Engineer: Which surface of the bacterial heme utilization protein HuvX does this minibinder cover?

Target: MFKNSVTPDIKARIIDMIDENPSTMPSQMAAQLHISEAAVVSALPDPMGTFVDASHFDTVWEAMTGWEKITFLRQSPTSVIEVKGKLPRGTHGHGYFNLMDKNNPLGGHLKVDKLGAICFLEKPFFGLESLSVQFYDTHGDHMFAVYAGREKRTLIPSVKAGFHALRNQLTNQE

Starting binder: MESDEDFLFYLIFIFRIYFDDTDSPEEFLEELEELLEEQKKSGKFSEKEIKLMEEAIEAFRKNFIQ

A model of the two together, with the target as the first chain:
């Protein structure tokens, strides 16, 4: 899996970057180390990242549609796009998960037949608690993320509770 | 490798995830400045972390505030 690309040397370099700046983003480390973003996240100090199998996509997405507020994030070298609000339900078709709810500003088509991993990530950002569900393709590259919503800077308590409940549900099935 | 300035703006854009409900660039800046003061008071952040935050805030002020 993604961990095969994390050599002891690469792991040590990840730890050094985190020690130097705890808020260093996984995308920065992935670019610098020439490994996938999923591989970087898999090597973060415990218990920041909890990976679950991609087969849980429907369960994860449906649970998140019930959260009071989220931020959907899509990022690339040339754009950062965020949509705040309720996560819309979707429908599967042609290897896509299709977001076509006219009452939700987030529309799109997510190629989930290329989904390789889902990670529950708890990585503080400049002292701010941060809870997100990260989606990586079959190569371990970042597809999109869903961040737990906030009132001002503070995580909404019900959403934080929902994040932990979902993660625990999926990891306790082992 | 991206330029240091490109990184500062990317950092600021990522902060948008964490500061919900800001109505203007000025309000966003106020939230960032408040966070910086909290970081300084806490004593839990390195000089490098504080400087990075200060540089990001100044870059935002210079480019997005009238």
């Amino acid at each position: 899996m993604f961990k095969n690309s994390v050599t002891p040397d690469i792991k040590a370099r990840i730890i050094d970057m985190i020690d130097e700046n705890p808020s260093t983003m996984p995308s920065q480390m992935a670019a610098q180390l020439h490994i996938s973003e999923a591989a970087v996240v898999s090597a973060l100090p415990d218990p920041m990242g909890t990976f679950v199998d991609a087969s849980h996509f429907d369960t994860v997405w449906e649970a998140m549609t019930g959260w009071e507020k989220i931020t959907f994030l899509r990022q690339s070298p040339t754009s950062v796009i965020e949509v705040k609000g309720k996560l819309p339900r979707g429908t599967h078709g042609h290897g896509y998960f299709n977001l076509m709810d006219k009452n939700n500003p987030l529309g799109g088509h997510l190629k989930v037949d290329k989904l390789g991993a889902i990670c529950f990530l708890e990585k503080p950002f400049f002292g701010l608690e941060s809870l997100s569900v990260q989606f990586y393709d079959t190569h371990g590259d970042h597809m999109f993320a869903v961040y737990a919503g906030r009132e001002k800077r503070t995580l909404i308590p019900s959403v934080k509770a929902g994040f932990h409940a979902l993660r625990n549900q999926l990891t306790n099935q082992e | 490798m991206e330029s240091d300035e490109d990184f500062l703006f990317y950092l600021i854009f990522i902060f948008r995830i964490y500061f919900d409900d800001t109505d203007s660039p000025e309000e966003f800046l106020e939230e960032l400045e408040e966070l910086l003061e909290e970081q300084k008071k806490s004593g839990k952040f390195s000089e490098k972390e504080i400087k990075l935050m200060e540089e990001a805030i100044e870059a935002f002020r210079k480019n997005f505030i009238q």

Analyst: Its three helices cover a hydrophobic patch around the target's M25, L73, F125, F126 and L128, bordered by the basic K69, K84, R150, K152 and R153. All structures and outcomes here are computed, not measured.

Engineer: What does Y10E+E34Y+K48H+L52Y do to the binder?

Analyst: Predicted binding is about unchanged. E10 keeps the tyrosine's hydrogen bond to target Q75 and adds one to S27, but leaves V80. Salt bridges to target R153 and E20 go, while binder Y52 trades F126 for a hydrogen bond to Q28. Gains and losses may cancel.

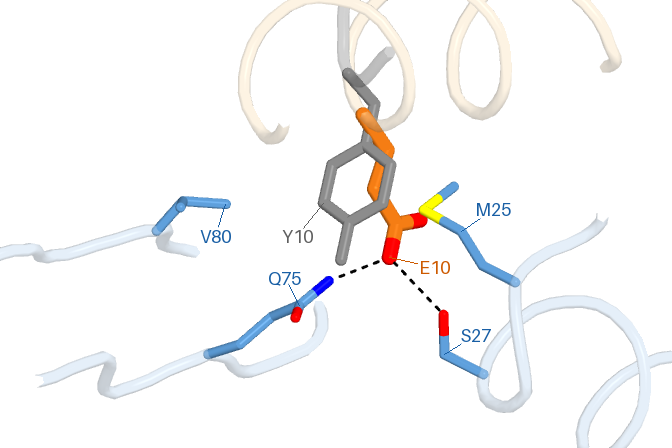
Y10E near target M25, S27, Q75 and V80, with the old side chain gray, the new one orange and target residues blue. Only one of the repeated predictions is pictured each time, with dashes for its possible hydrogen bonds; the text goes by what most predictions agree on, which may be fewer bonds.

Engineer: And D21H+L35N+F45S+E49W?

Analyst: This mutant is predicted to bind far worse, with no reliable placement. Binder L35 and F45 originally cover target L128 and F126, so polar replacements plausibly cost hydrophobic contact, though no single change can be blamed.

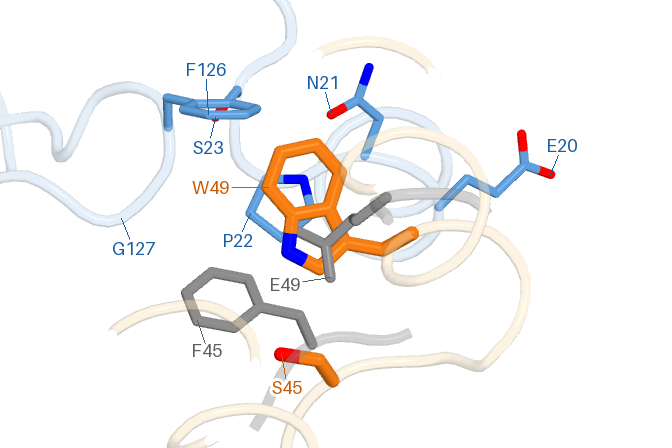
E49W and F45S beside target E20 to S23, F126 and G127.

Engineer: What about F15I alone, in the first helix?

Analyst: It ranks lower. Isoleucine still meets target F125 and F126, but binder I17 loses target L73 and its backbone hydrogen bond to K84. An aromatic ring may seat this helix better than a branched side chain.

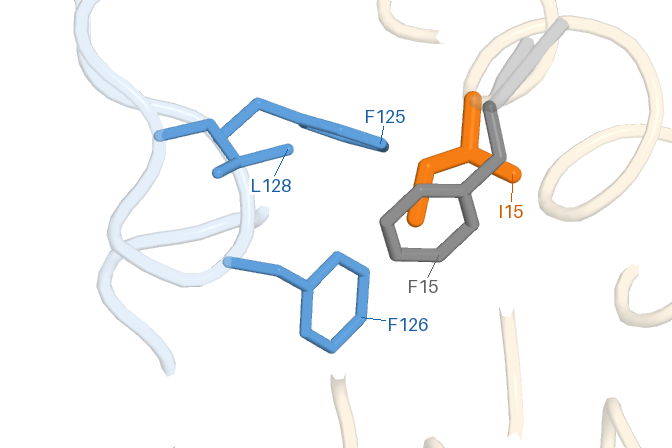
F15I with target F125, F126 and L128.

Engineer: How does D20P fare, in the following loop?

Analyst: It is predicted to weaken binding. Aspartate forms salt bridges with target K69 and K84 and a backbone hydrogen bond with K152. Proline, lacking both charge and an amide hydrogen, loses these, which probably outweighs its backbone bond to K84.

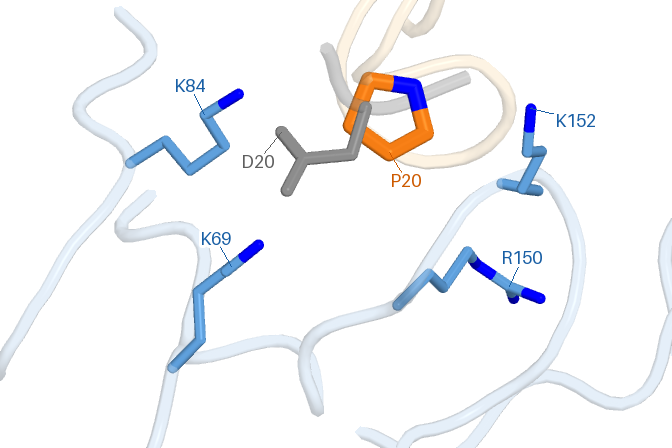
D20P among target K69, K84, R150 and K152.

Engineer: What happens with E27P+E31R+E38Q+L52M?

Analyst: It is expected to be a much weaker binder, and its position is uncertain. Binder E31 pairs with target K152 and R153, and E38 with R153. Reversing one charge and removing the other could spoil that attraction, while proline may disrupt the second helix.

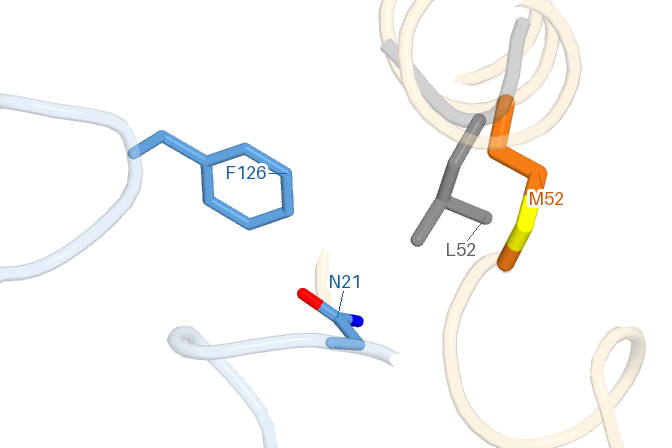
L52M near target N21 and F126, with the mutant overlaid on the earlier pose.

Engineer: And L35K+E38N, both in that helix?

Analyst: The pair ranks far lower, without a trustworthy pose. It replaces the leucine against target L128 with a positive charge and removes an acidic partner of R153, both plausibly unsuited to this basic edge.

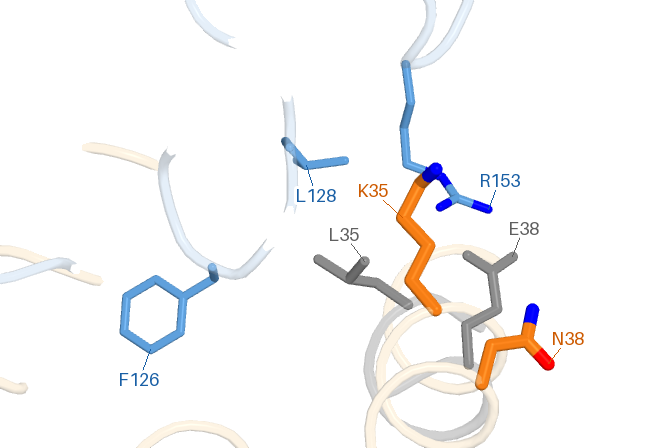
L35K and E38N, superimposed on the earlier pose, near target F126, L128 and R153.

Engineer: What comes of Y18P+E38R?

Analyst: It is predicted to impair binding severely, leaving the arrangement unresolved. Binder Y18 nestles among target F125, L128 and R150 and hydrogen-bonds to S130. Proline cannot reproduce that, and arginine at 38 may repel target R153.

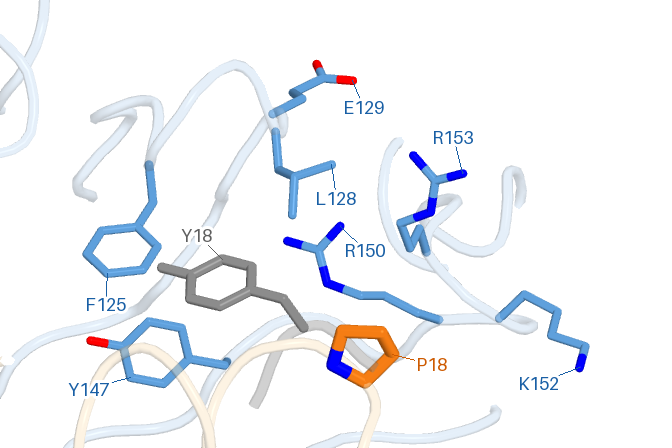
Y18P laid onto the earlier pose, with target residues including F125, L128 and R150.

Engineer: How about Y18W+L35M?

Analyst: This too is predicted to bind far worse, with no dependable pose. Tryptophan is bulkier and lacks the hydroxyl suited to target S130, while methionine alters the shape facing L128. Either could matter, even though both remain hydrophobic.

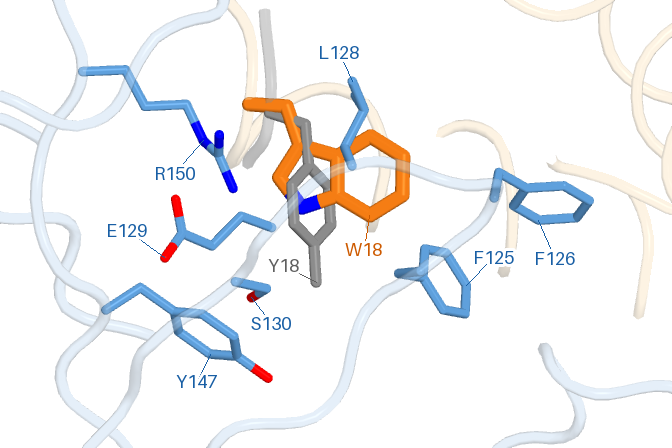
Y18W amid target residues including F125, L128, S130 and R150.

Engineer: What does Q39M do in the second helix?

Analyst: It is predicted to improve binding and becomes the running best. Glutamine hydrogen-bonds to the backbone of target F126, whereas methionine rests against that residue. Nonpolar contact appears more valuable here than the bond.

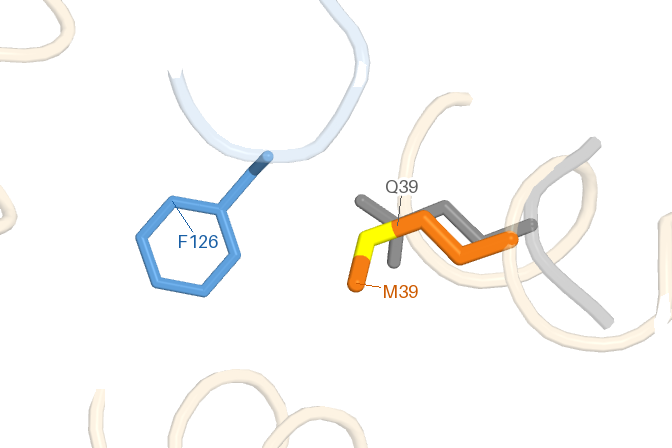
Q39M beside target F126.

Engineer: With M39 kept, what about F15M+Y18D+E34R+L35F?

Analyst: It ranks far below the running best and cannot be placed reliably. The binder loses the rings facing target F125 and turns a partner of R153 positive. Both are plausible costs, inseparable from the added bulk at 35.

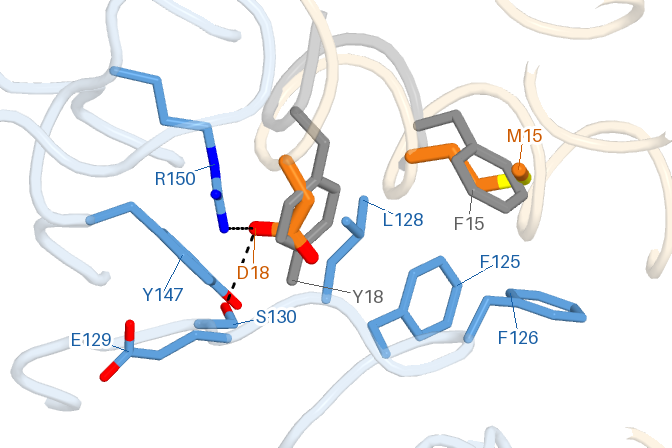
Y18D and F15M near target F125, F126, L128 and S130.

Engineer: And I17V+L52K?

Analyst: A weaker binder is expected. Valine keeps target L73 and Y147 and adds T71, but the backbone bond to K84 goes. Lysine only grazes target F126, which leucine covers, so lost hydrophobic contact may contribute.

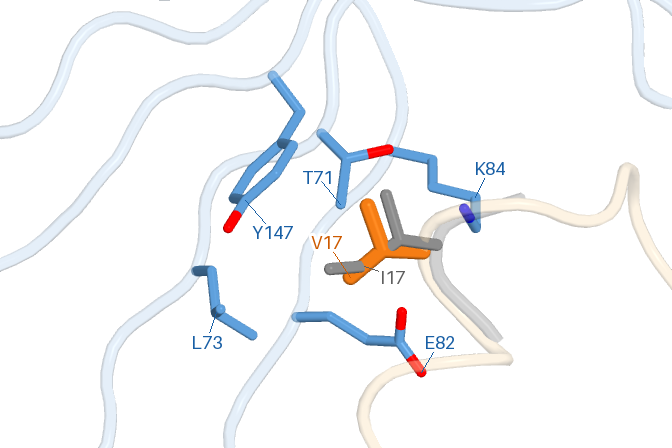
V17, replacing isoleucine, with target T71, L73, E82, K84 and Y147.

Engineer: How does I14M+R16G turn out?

Analyst: It is predicted to strengthen binding, and both changes join the running best. Position 14 exchanges target M25 for L73 while retaining F125. Glycine gives up arginine's salt bridge to target E82 but keeps the backbone bond to K84, which binder F19 now also makes. Methionine's flexible reach may help, but neither change is isolated.

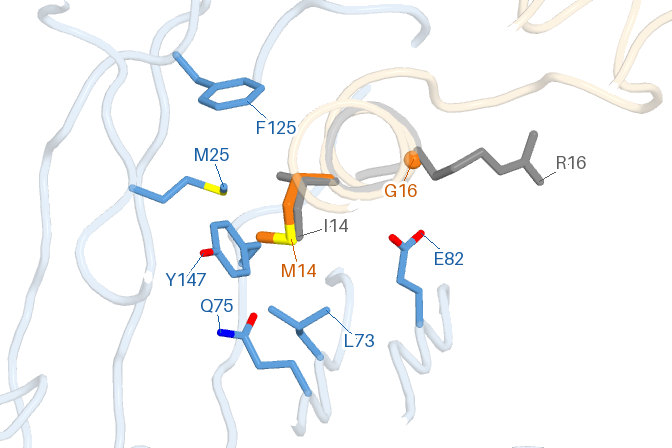
I14M and R16G near target M25, L73, E82 and F125.

Engineer: What about Y10A+F19D+L35I+L52H on that design?

Analyst: It ranks much lower, and the pose shifts. Alanine abandons target M25, Q75 and V80, aspartate loses the phenylalanine's contact with R153, and histidine leaves F126 for E20 and N21. Stripping several large nonpolar contacts may unseat the binder.

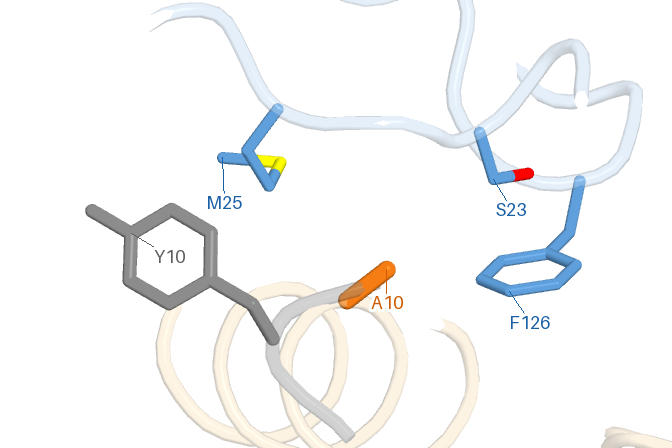
Y10A near target S23, M25 and F126, with the old binder laid onto the new pose.

Engineer: And F7L+E34D+F45L+K48V?

Analyst: This is expected to be a stronger binder and becomes the running best. The leucines keep target Q28 and F126, and valine meets N21. Salt bridges to target E20, K69 and R153 from binder positions 48, 20 and 34 disappear, while binder D21 gains one with K84. These contacts don't clearly explain the gain.

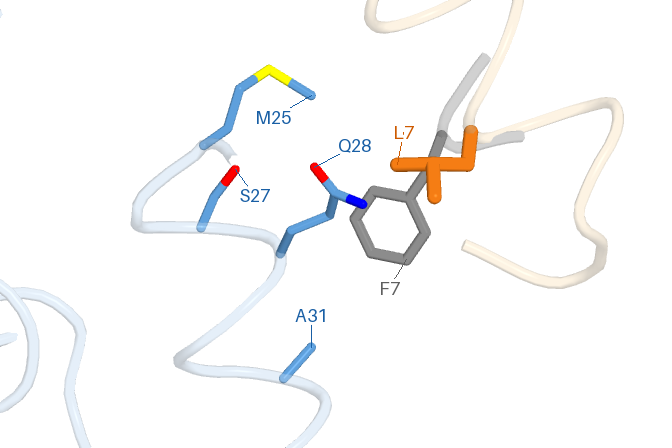
F7L near target M25, S27, Q28 and A31.

Engineer: From there, what does L7W+Y10H+L35I+E49L do?

Analyst: It ranks about level, so the running best stays. Tryptophan spreads from target Q28 onto M25, S27 and A31, histidine preserves the Q75 hydrogen bond, and isoleucine keeps L128 and R153. Leucine at 49 forfeits hydrogen bonds to target S23, perhaps offsetting the extra coverage.

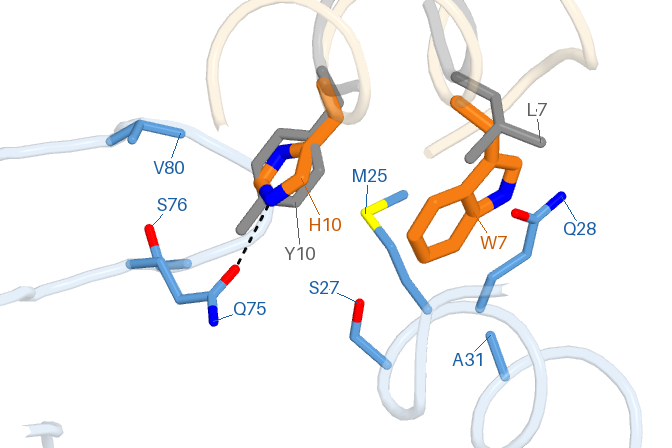
Y10H and L7W near target M25, Q28, A31 and Q75.

Engineer: What of L11V+E31F+V48I+L52Y?

Analyst: It is predicted to bind far worse. The shorter valine loses target F125, and phenylalanine touches R153 without glutamate's salt bridge. Positions 48 and 52 keep their partners, so the first two changes are likelier causes, though that is an inference.

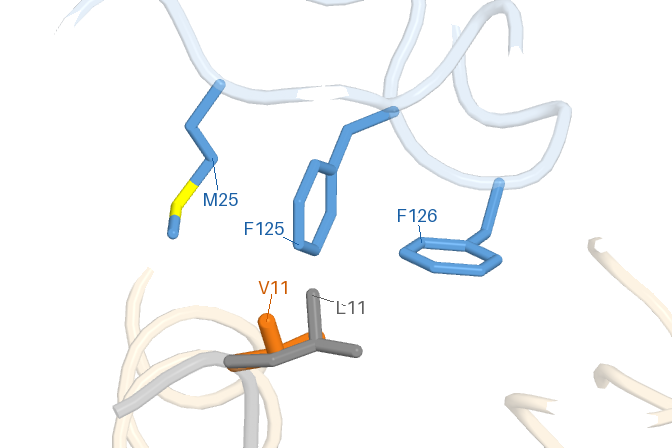
L11V with target M25, F125 and F126.

Engineer: Which design is best overall?

Analyst: The one carrying F7L+I14M+R16G+E34D+Q39M+F45L+K48V. It is predicted to bind far better than the start, with a confidently modelled interface.

Final binder: MESDEDLLFYLIFMFGIYFDDTDSPEEFLEELEDLLEEMKKSGKLSEVEIKLMEEAIEAFRKNFIQ

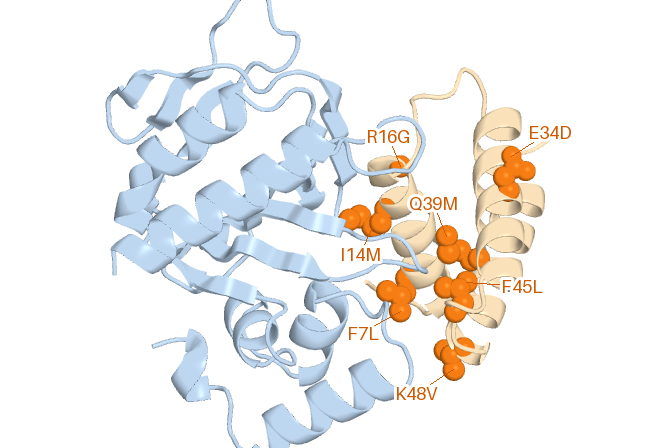
The final complex, with the target pale blue, the binder pale orange and the changed side chains as orange spheres.

Engineer: So what does this target want from a binder?

Analyst: The predictions favor hydrophobic coverage of the target's F125 to L128 loop by binder L11, F15, L35, M39, L45 and L52, with M14 and I17 against target L73. They favor tyrosine at binder 18, a hydrogen-bonding side chain at 10 for target Q75, and acids at 31 and 38 facing R153.

Single changes support methionine over glutamine at 39, phenylalanine over isoleucine at 15, and avoiding proline at 20. Combined changes argue, less firmly, against replacing binder Y18, putting polar groups on the hydrophobic patch, or aiming positive charge at the basic edge. Salt bridges from binder positions 16, 34 and 48 appear dispensable.